User: How does this antibody Fv sit on its target, a helix-turn-helix domain protein from Caldicellulosiruptor?

Target: MNILEKLRRERNLSISKVSIKTGLNYNILWQVEKGYRKAYPRMMKALSEFYGVAVNEIFEDDGTPKVVNR

Starting design: VH: QVQLVQSGAELKKPGSSVKVSCKASGYTITNYIMNWVKQAPGQGLEWIGRIYARFDSTHYNQDFKDKATLTVDKSTNTAYMELSSLRSEDTAVYYCARQKLFIIEDWGQGTLVTVSS VL: DIQMTQSPSTLSASVGDRVTITCKASENISSFLSWYQQKPGKAPKLLIYGASNLQTGVPSRFSGSGSGTDFTLTISSLQPDDFATYYCGQGFGPPRTFGQGTKVEVK

Predicted structure:
Amino acid sequence: MNILEKLRRERNLSISKVSIKTGLNYNILWQVEKGYRKAYPRMMKALSEFYGVAVNEIFEDDGTPKVVNR
Amino acid sequence: QVQLVQSGAELKKPGSSVKVSCKASGYTITNYIMNWVKQAPGQGLEWIGRIYARFDSTHYNQDFKDKATLTVDKSTNTAYMELSSLRSEDTAVYYCARQKLFIIEDWGQGTLVTVSS
Amino acid sequence: DIQMTQSPSTLSASVGDRVTITCKASENISSFLSWYQQKPGKAPKLLIYGASNLQTGVPSRFSGSGSGTDFTLTISSLQPDDFATYYCGQGFGPPRTFGQGTKVEVK
Repeated sequence: MNILEKLRRERNLSISKVSIKTGLNYNILWQVEKGYRKAYPRMMKALSEFYGVAVNEIFEDDGTPKVVNR
Repeated sequence: QVQLVQSGAELKKPGSSVKVSCKASGYTITNYIMNWVKQAPGQGLEWIGRIYARFDSTHYNQDFKDKATLTVDKSTNTAYMELSSLRSEDTAVYYCARQKLFIIEDWGQGTLVTVSS
Repeated sequence: DIQMTQSPSTLSASVGDRVTITCKASENISSFLSWYQQKPGKAPKLLIYGASNLQTGVPSRFSGSGSGTDFTLTISSLQPDDFATYYCGQGFGPPRTFGQGTKVEVK
């Protein structure tokens, strides 16, 4: 599990709900959360602002979501 | 190893302003969100707002929107809170506190601001 | 705004007692709850985060439980160092809000 999935699940949100609330593309969000794609800078900022968490706590510098063991 | 060292106590007159500093050590201030909290004498804790210096992003408690201004000086690794138009009800201890994820974890020692005639 | 209500406001206890403090949120905050200890003249100190996770360096006699709206801080055997005021605080939604505090004092 990565931190992006953890943050979403802790708020009981679907990926569709996150897409609607952030204006980010659903398919790209899904791919980034599943590890098939790196997040681009505007997406990283939007998710940081949406979750209220520092971008460095969600993403590696290259846009890869950080892995968590919880 | 993380420390937040705040500026000293202030005695102020009504109508003036005050700027409280919070110097961070043990981490780079732009990497984490900084929160500010008010505690009036004998009272509980009240959230003032937060600043994420990386994006120059601030979010204020509506009760403090016209009272407090949060800034960061990246070159000195220092956060600031300015309180304007001071009144007696602004008398309190003010804390800076570093957020990790959703958790307010590391607190400064507090700065007493006293507003009296 | 999410209101946090602590109970009791004051608690008289003796060393060795089991102490229980409750915190109720006005809406579901999942597990976005922290517990803090504060002694006079000192900053709050984080004890518990995510409702039930013990912060590093905090004695294991402290524990937290709950999810949603109802949360509990427990001190299994009160020690002299534990006489203090305790606050819950939610990190679910802005503004962050805190309970009014529970003062644990010597019986």

Advisor: VH covers the target's G52–A54 loop and the helices flanking it. In CDR-H1, N31 hydrogen-bonds to target N56, while Y32 and I33 rest on target E57 and V53. CDR-H2 gathers around target V55, and CDR-H3 reaches target L7, G52, V53 and E57. VL S30, F32 and F92 hold another helix at target E10 and R11. Numbering runs sequentially along each chain.

Every structure and every effect on binding here is a computational prediction, not a measurement.

User: Does VH L101N make this a better or a worse binder?

Advisor: A far worse one, by prediction. In CDR-H3, L101 lies against target E57 and hydrogen-bonds to it through its own backbone. With asparagine, no reliable pose emerges. The backbone could still offer that bond, so leucine's nonpolar side chain probably matters.

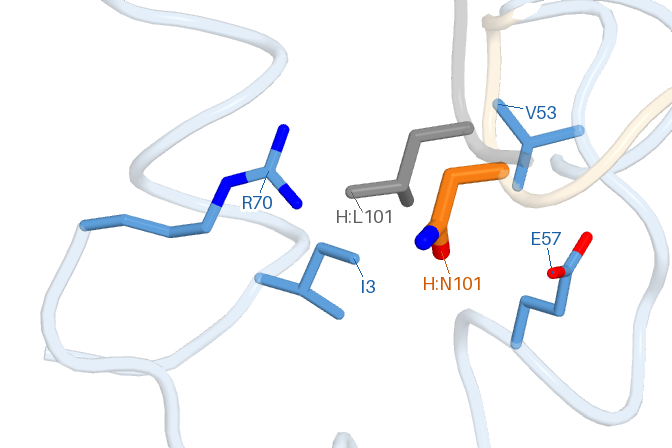
VH L101N near target I3, V53, E57 and R70, with the old side chain gray, the new one orange and target residues blue. Throughout, dashed lines are the polar contacts of just the one model drawn; only those that persist from model to model count as bonds in the text.

User: How should VH Y32H rank against the best design so far?

Advisor: Below it in predicted binding, so the starting design stays. VH Y32 rests on target E57, whereas histidine only grazes E57 and A54. The smaller ring seems to cover this surface less well.

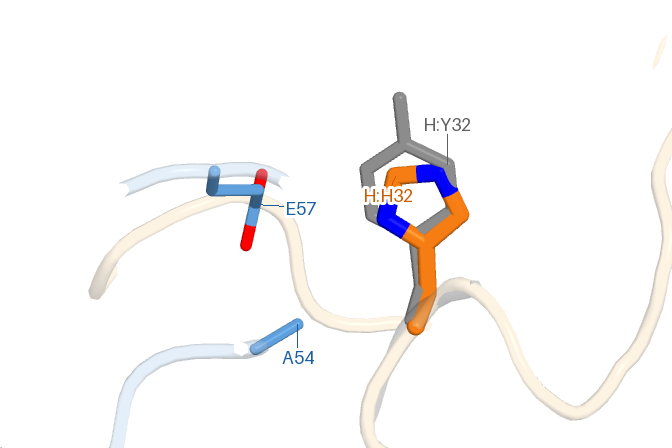
VH Y32H beside target A54 and E57.

User: Is binding impaired, preserved or enhanced by VH F55P?

Advisor: It is predicted to be severely impaired. In CDR-H2, F55 lies across target K45 and V55, and the proline design cannot be placed with confidence. Proline removes the aromatic face and constrains the backbone, and either change could be responsible.

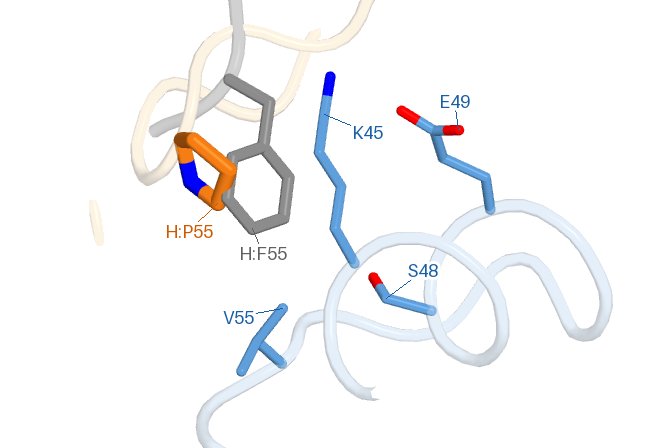
VH F55P with target K45, S48, E49 and V55.

User: True or false: VH Y52K would boost affinity.

Advisor: False; predicted affinity drops sharply. In CDR-H2, Y52 both presses on target A54 and hydrogen-bonds to the backbone of target V55. Lysine leaves the pose uncertain. A flexible, charged chain is presumably a poor substitute for a rigid ring bearing a hydroxyl.

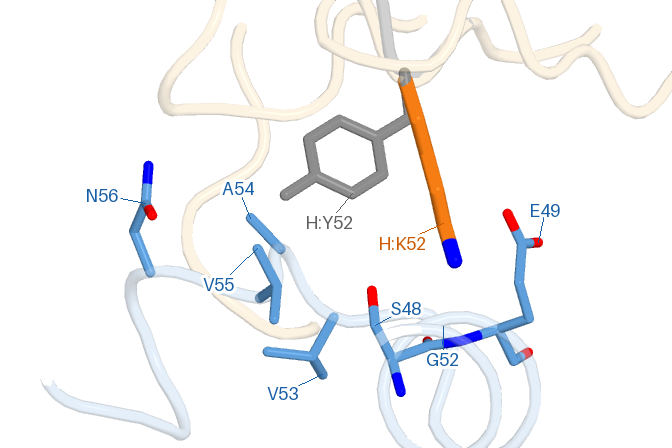
VH Y52K laid onto the earlier design's pose, near target A54, V55 and N56.

User: Briefly: VH F55Y and binding?

Advisor: It improves predicted binding and is carried forward. Tyrosine sits on target K45 and V55 just as phenylalanine does. Its hydroxyl may suit the partly polar surroundings, but no new hydrogen bond appears, and the contacts do not explain the gain.

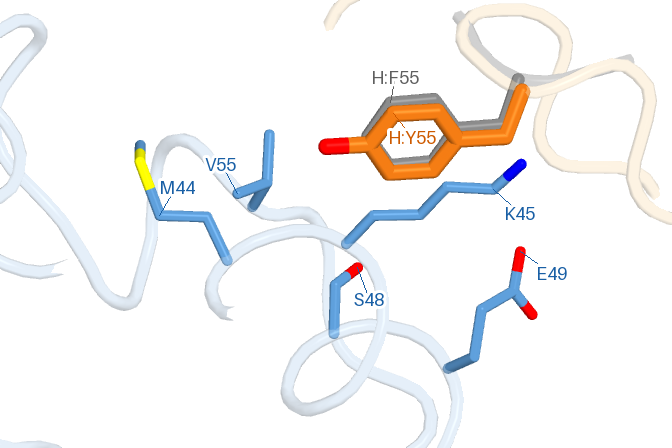
VH F55Y among target M44, K45, S48, E49 and V55.

User: Is the binder better or worse with VH L101G added?

Advisor: Much worse, the prediction says. Glycine removes the side chain that leans on target E57, and no dependable pose remains. As with asparagine, the lost nonpolar bulk is a likely cause, perhaps compounded here by a floppier CDR-H3.

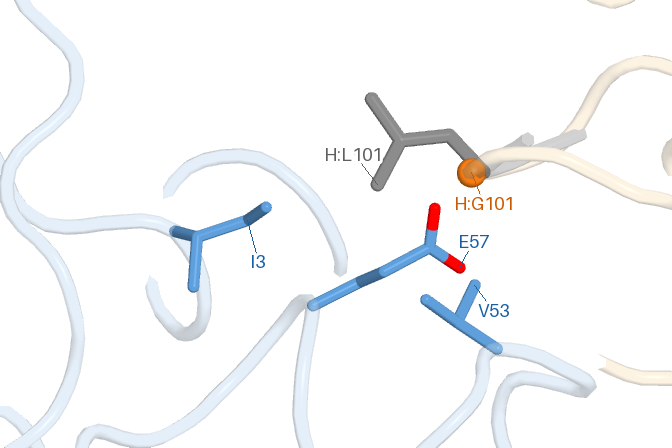
VH L101G near target I3, V53 and E57.

User: Where does VH R54Y rank against the best design so far?

Advisor: Above it in modelled binding, so it is kept alongside VH F55Y. This CDR-H2 arginine hydrogen-bonds to target N56 in the starting design, but in the F55Y design it only rests against target V55. Tyrosine keeps that contact. A flat ring may fit valine's nonpolar surface better than a mobile, charged chain does.

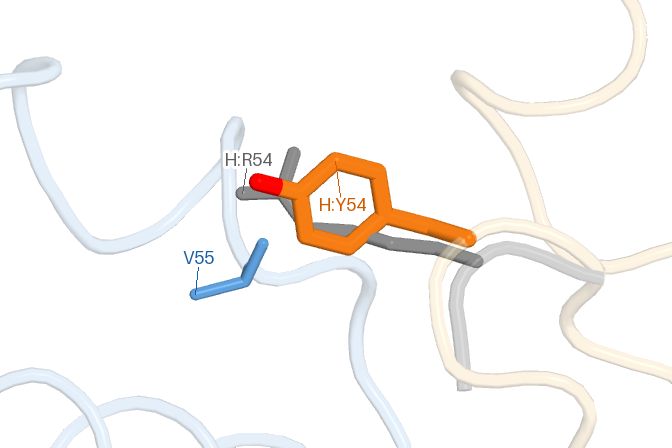
VH R54Y beside target V55.

User: Does VL S31T impair, preserve or enhance binding?

Advisor: Binding is expected to be preserved, without a gain, and the mutation is not kept. Neither serine nor threonine at this CDR-L1 position makes lasting contact with the target, so the extra methyl group probably has nothing to act on.

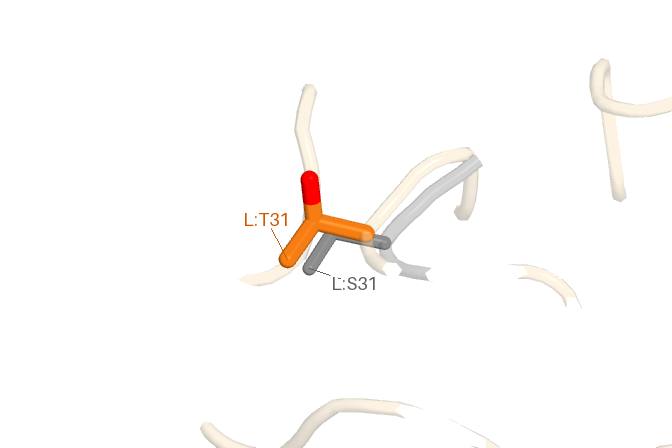
VL S31T, with no target residue close enough to be drawn.

User: True or false: VH N31R would raise affinity.

Advisor: False; computed affinity stays about level, and asparagine remains. In the best design so far, VH N31 only brushes target A54 and N56, without its original hydrogen bond. Arginine settles against N56, but the cost of ordering a long side chain may offset that contact.

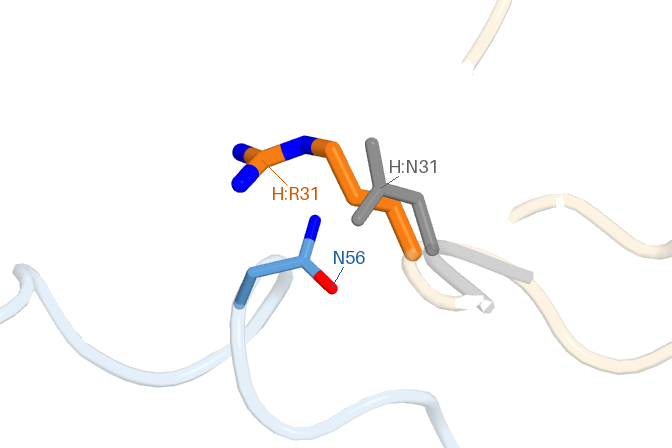
VH N31R beside target N56.

User: In short, what does VH Q99T do to binding?

Advisor: It greatly weakens predicted binding. From CDR-H3, Q99 hydrogen-bonds to the backbone of G52 in the target's loop. Threonine loses that bond and makes only glancing contact with target E57. It is polar too, but probably too short to span the gap.

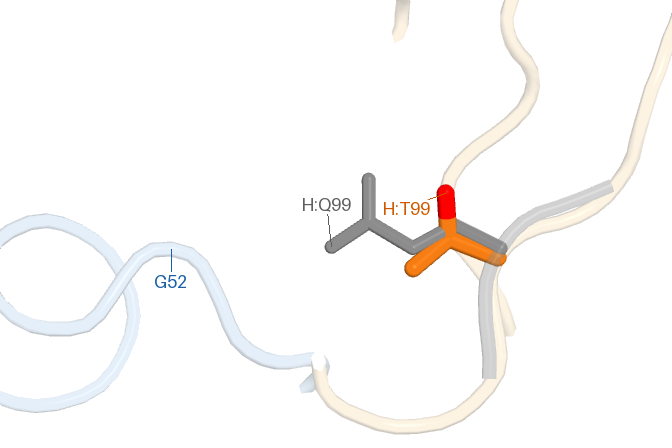
VH Q99T beside target G52.

User: Does VH Y52V give a better or a worse binder?

Advisor: A far worse binder, as modelled. Valine gives up both the packing on target A54 and the bond to the V55 backbone, and scarcely reaches target S48. Other contacts appear: VH N31 hydrogen-bonds to target N56, VH I33 meets target A54, and VH Y55 bonds to the backbone of target K45. They apparently cannot replace the tyrosine's hold.

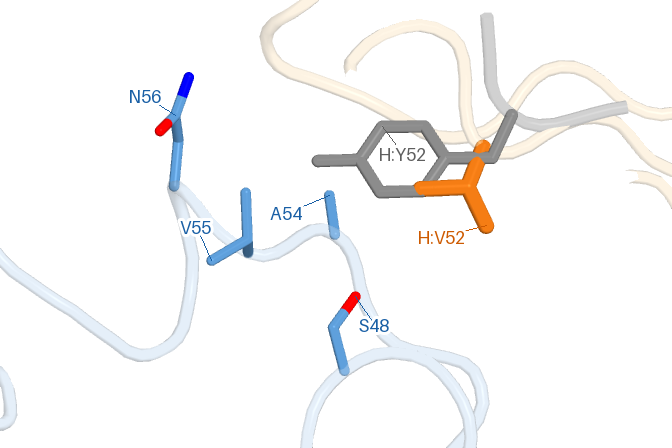
VH Y52V with target S48, A54, V55 and N56.

User: How does VH Y55W compare with the best design so far?

Advisor: It ranks lower in predicted binding. Tryptophan keeps tyrosine's contacts with target K45 and V55 and adds target S48, so the contacts alone do not explain the decline. The larger ring may fit awkwardly against the helix, or the hydroxyl may be missed.

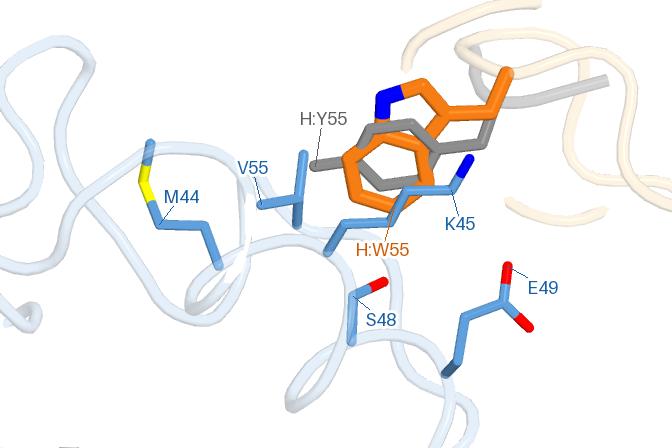
VH Y55W among target M44, K45, S48, E49 and V55.

User: Is binding impaired, preserved or enhanced with VH Y55E?

Advisor: Heavily impaired, according to the prediction. The ring covering target K45 and V55 is gone, and the design finds no convincing pose. Glutamate could in principle pair with K45, but it offers little nonpolar surface and may be repelled by nearby target E49.

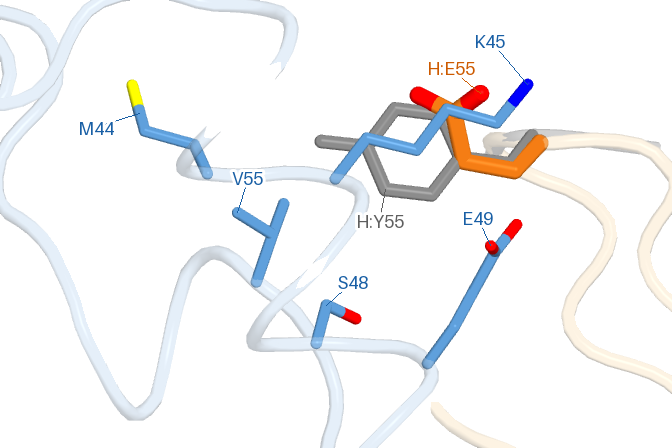
VH Y55E laid onto the earlier design's pose, near target K45, E49 and V55.

User: True or false: VH L101R would increase affinity.

Advisor: False; expected affinity falls steeply. Arginine keeps the backbone hydrogen bond to target E57 but loses leucine's packing, and no salt bridge appears despite the opposite charges. VL S30 also loses its bond to the target E10 backbone, and VL F32 its contact with target R11. This suggests that leucine helps seat the Fv as a whole.

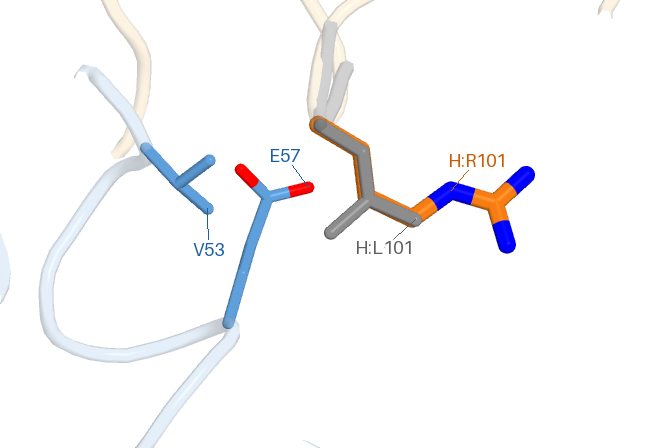
VH L101R near target V53 and E57.

User: Briefly: VH F102T and binding?

Advisor: Modelled binding improves, and the mutation is kept. In CDR-H3, F102 presses on target L7 and V53, while threonine only skims target Y51 and V53. Reduced contact does not itself explain a gain. Possibly the bulky ring crowds this spot, and a smaller residue lets the rest of the interface settle.

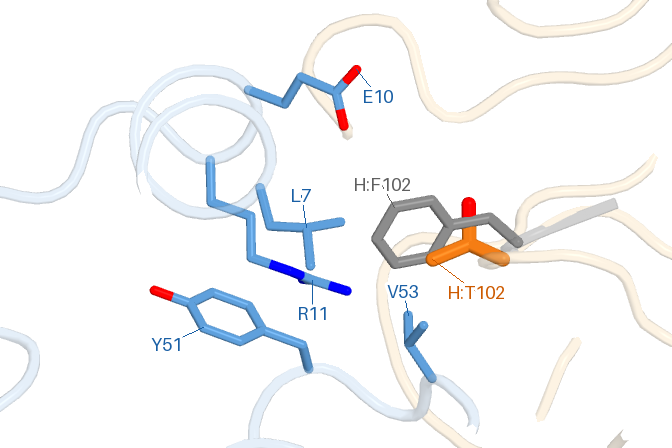
VH F102T with target L7, E10, R11, Y51 and V53.

User: Which design is best overall?

Advisor: The one carrying VH R54Y/F55Y/F102T, with VL unchanged. It is predicted to bind far better than the starting design, and its interface is modelled with confidence.

Final design: VH: QVQLVQSGAELKKPGSSVKVSCKASGYTITNYIMNWVKQAPGQGLEWIGRIYAYYDSTHYNQDFKDKATLTVDKSTNTAYMELSSLRSEDTAVYYCARQKLTIIEDWGQGTLVTVSS VL: DIQMTQSPSTLSASVGDRVTITCKASENISSFLSWYQQKPGKAPKLLIYGASNLQTGVPSRFSGSGSGTDFTLTISSLQPDDFATYYCGQGFGPPRTFGQGTKVEVK

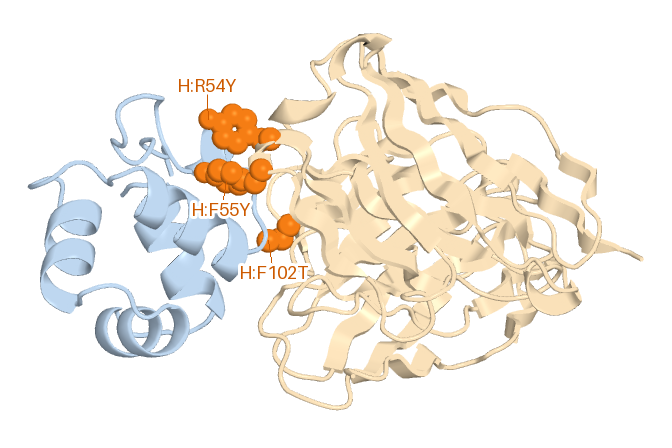
The whole final complex, with the target pale blue, the binder pale orange and the VH R54Y/F55Y/F102T side chains as orange spheres.

User: What does this target want from a binder?

Advisor: The predictions favor a firm hold on the target's G52–E57 stretch. That means tyrosine at VH 52 to cover target A54 and bond to the V55 backbone, glutamine at VH 99 to reach the target G52 backbone, and leucine at VH 101 and tyrosine at VH 32 to lie against target E57. Around target V55 and K45, they favor tyrosines at VH 54 and 55, while at VH 102 the smaller threonine beats phenylalanine. VH I33 on target V53, and VL S30, F32 and F92 at target E10 and R11, also form part of the final interface, though their preferences are untested.

The predictions argue against lysine or valine at VH 52, histidine at VH 32, threonine at VH 99, and asparagine, glycine or arginine at VH 101. At VH 55, enlarging the ring hurts, and removing it hurts much more. Placing an opposite charge beside target K45 or E57 does not pay when it sacrifices packing: in these models, both are better met by an aromatic or nonpolar side chain of suitable size.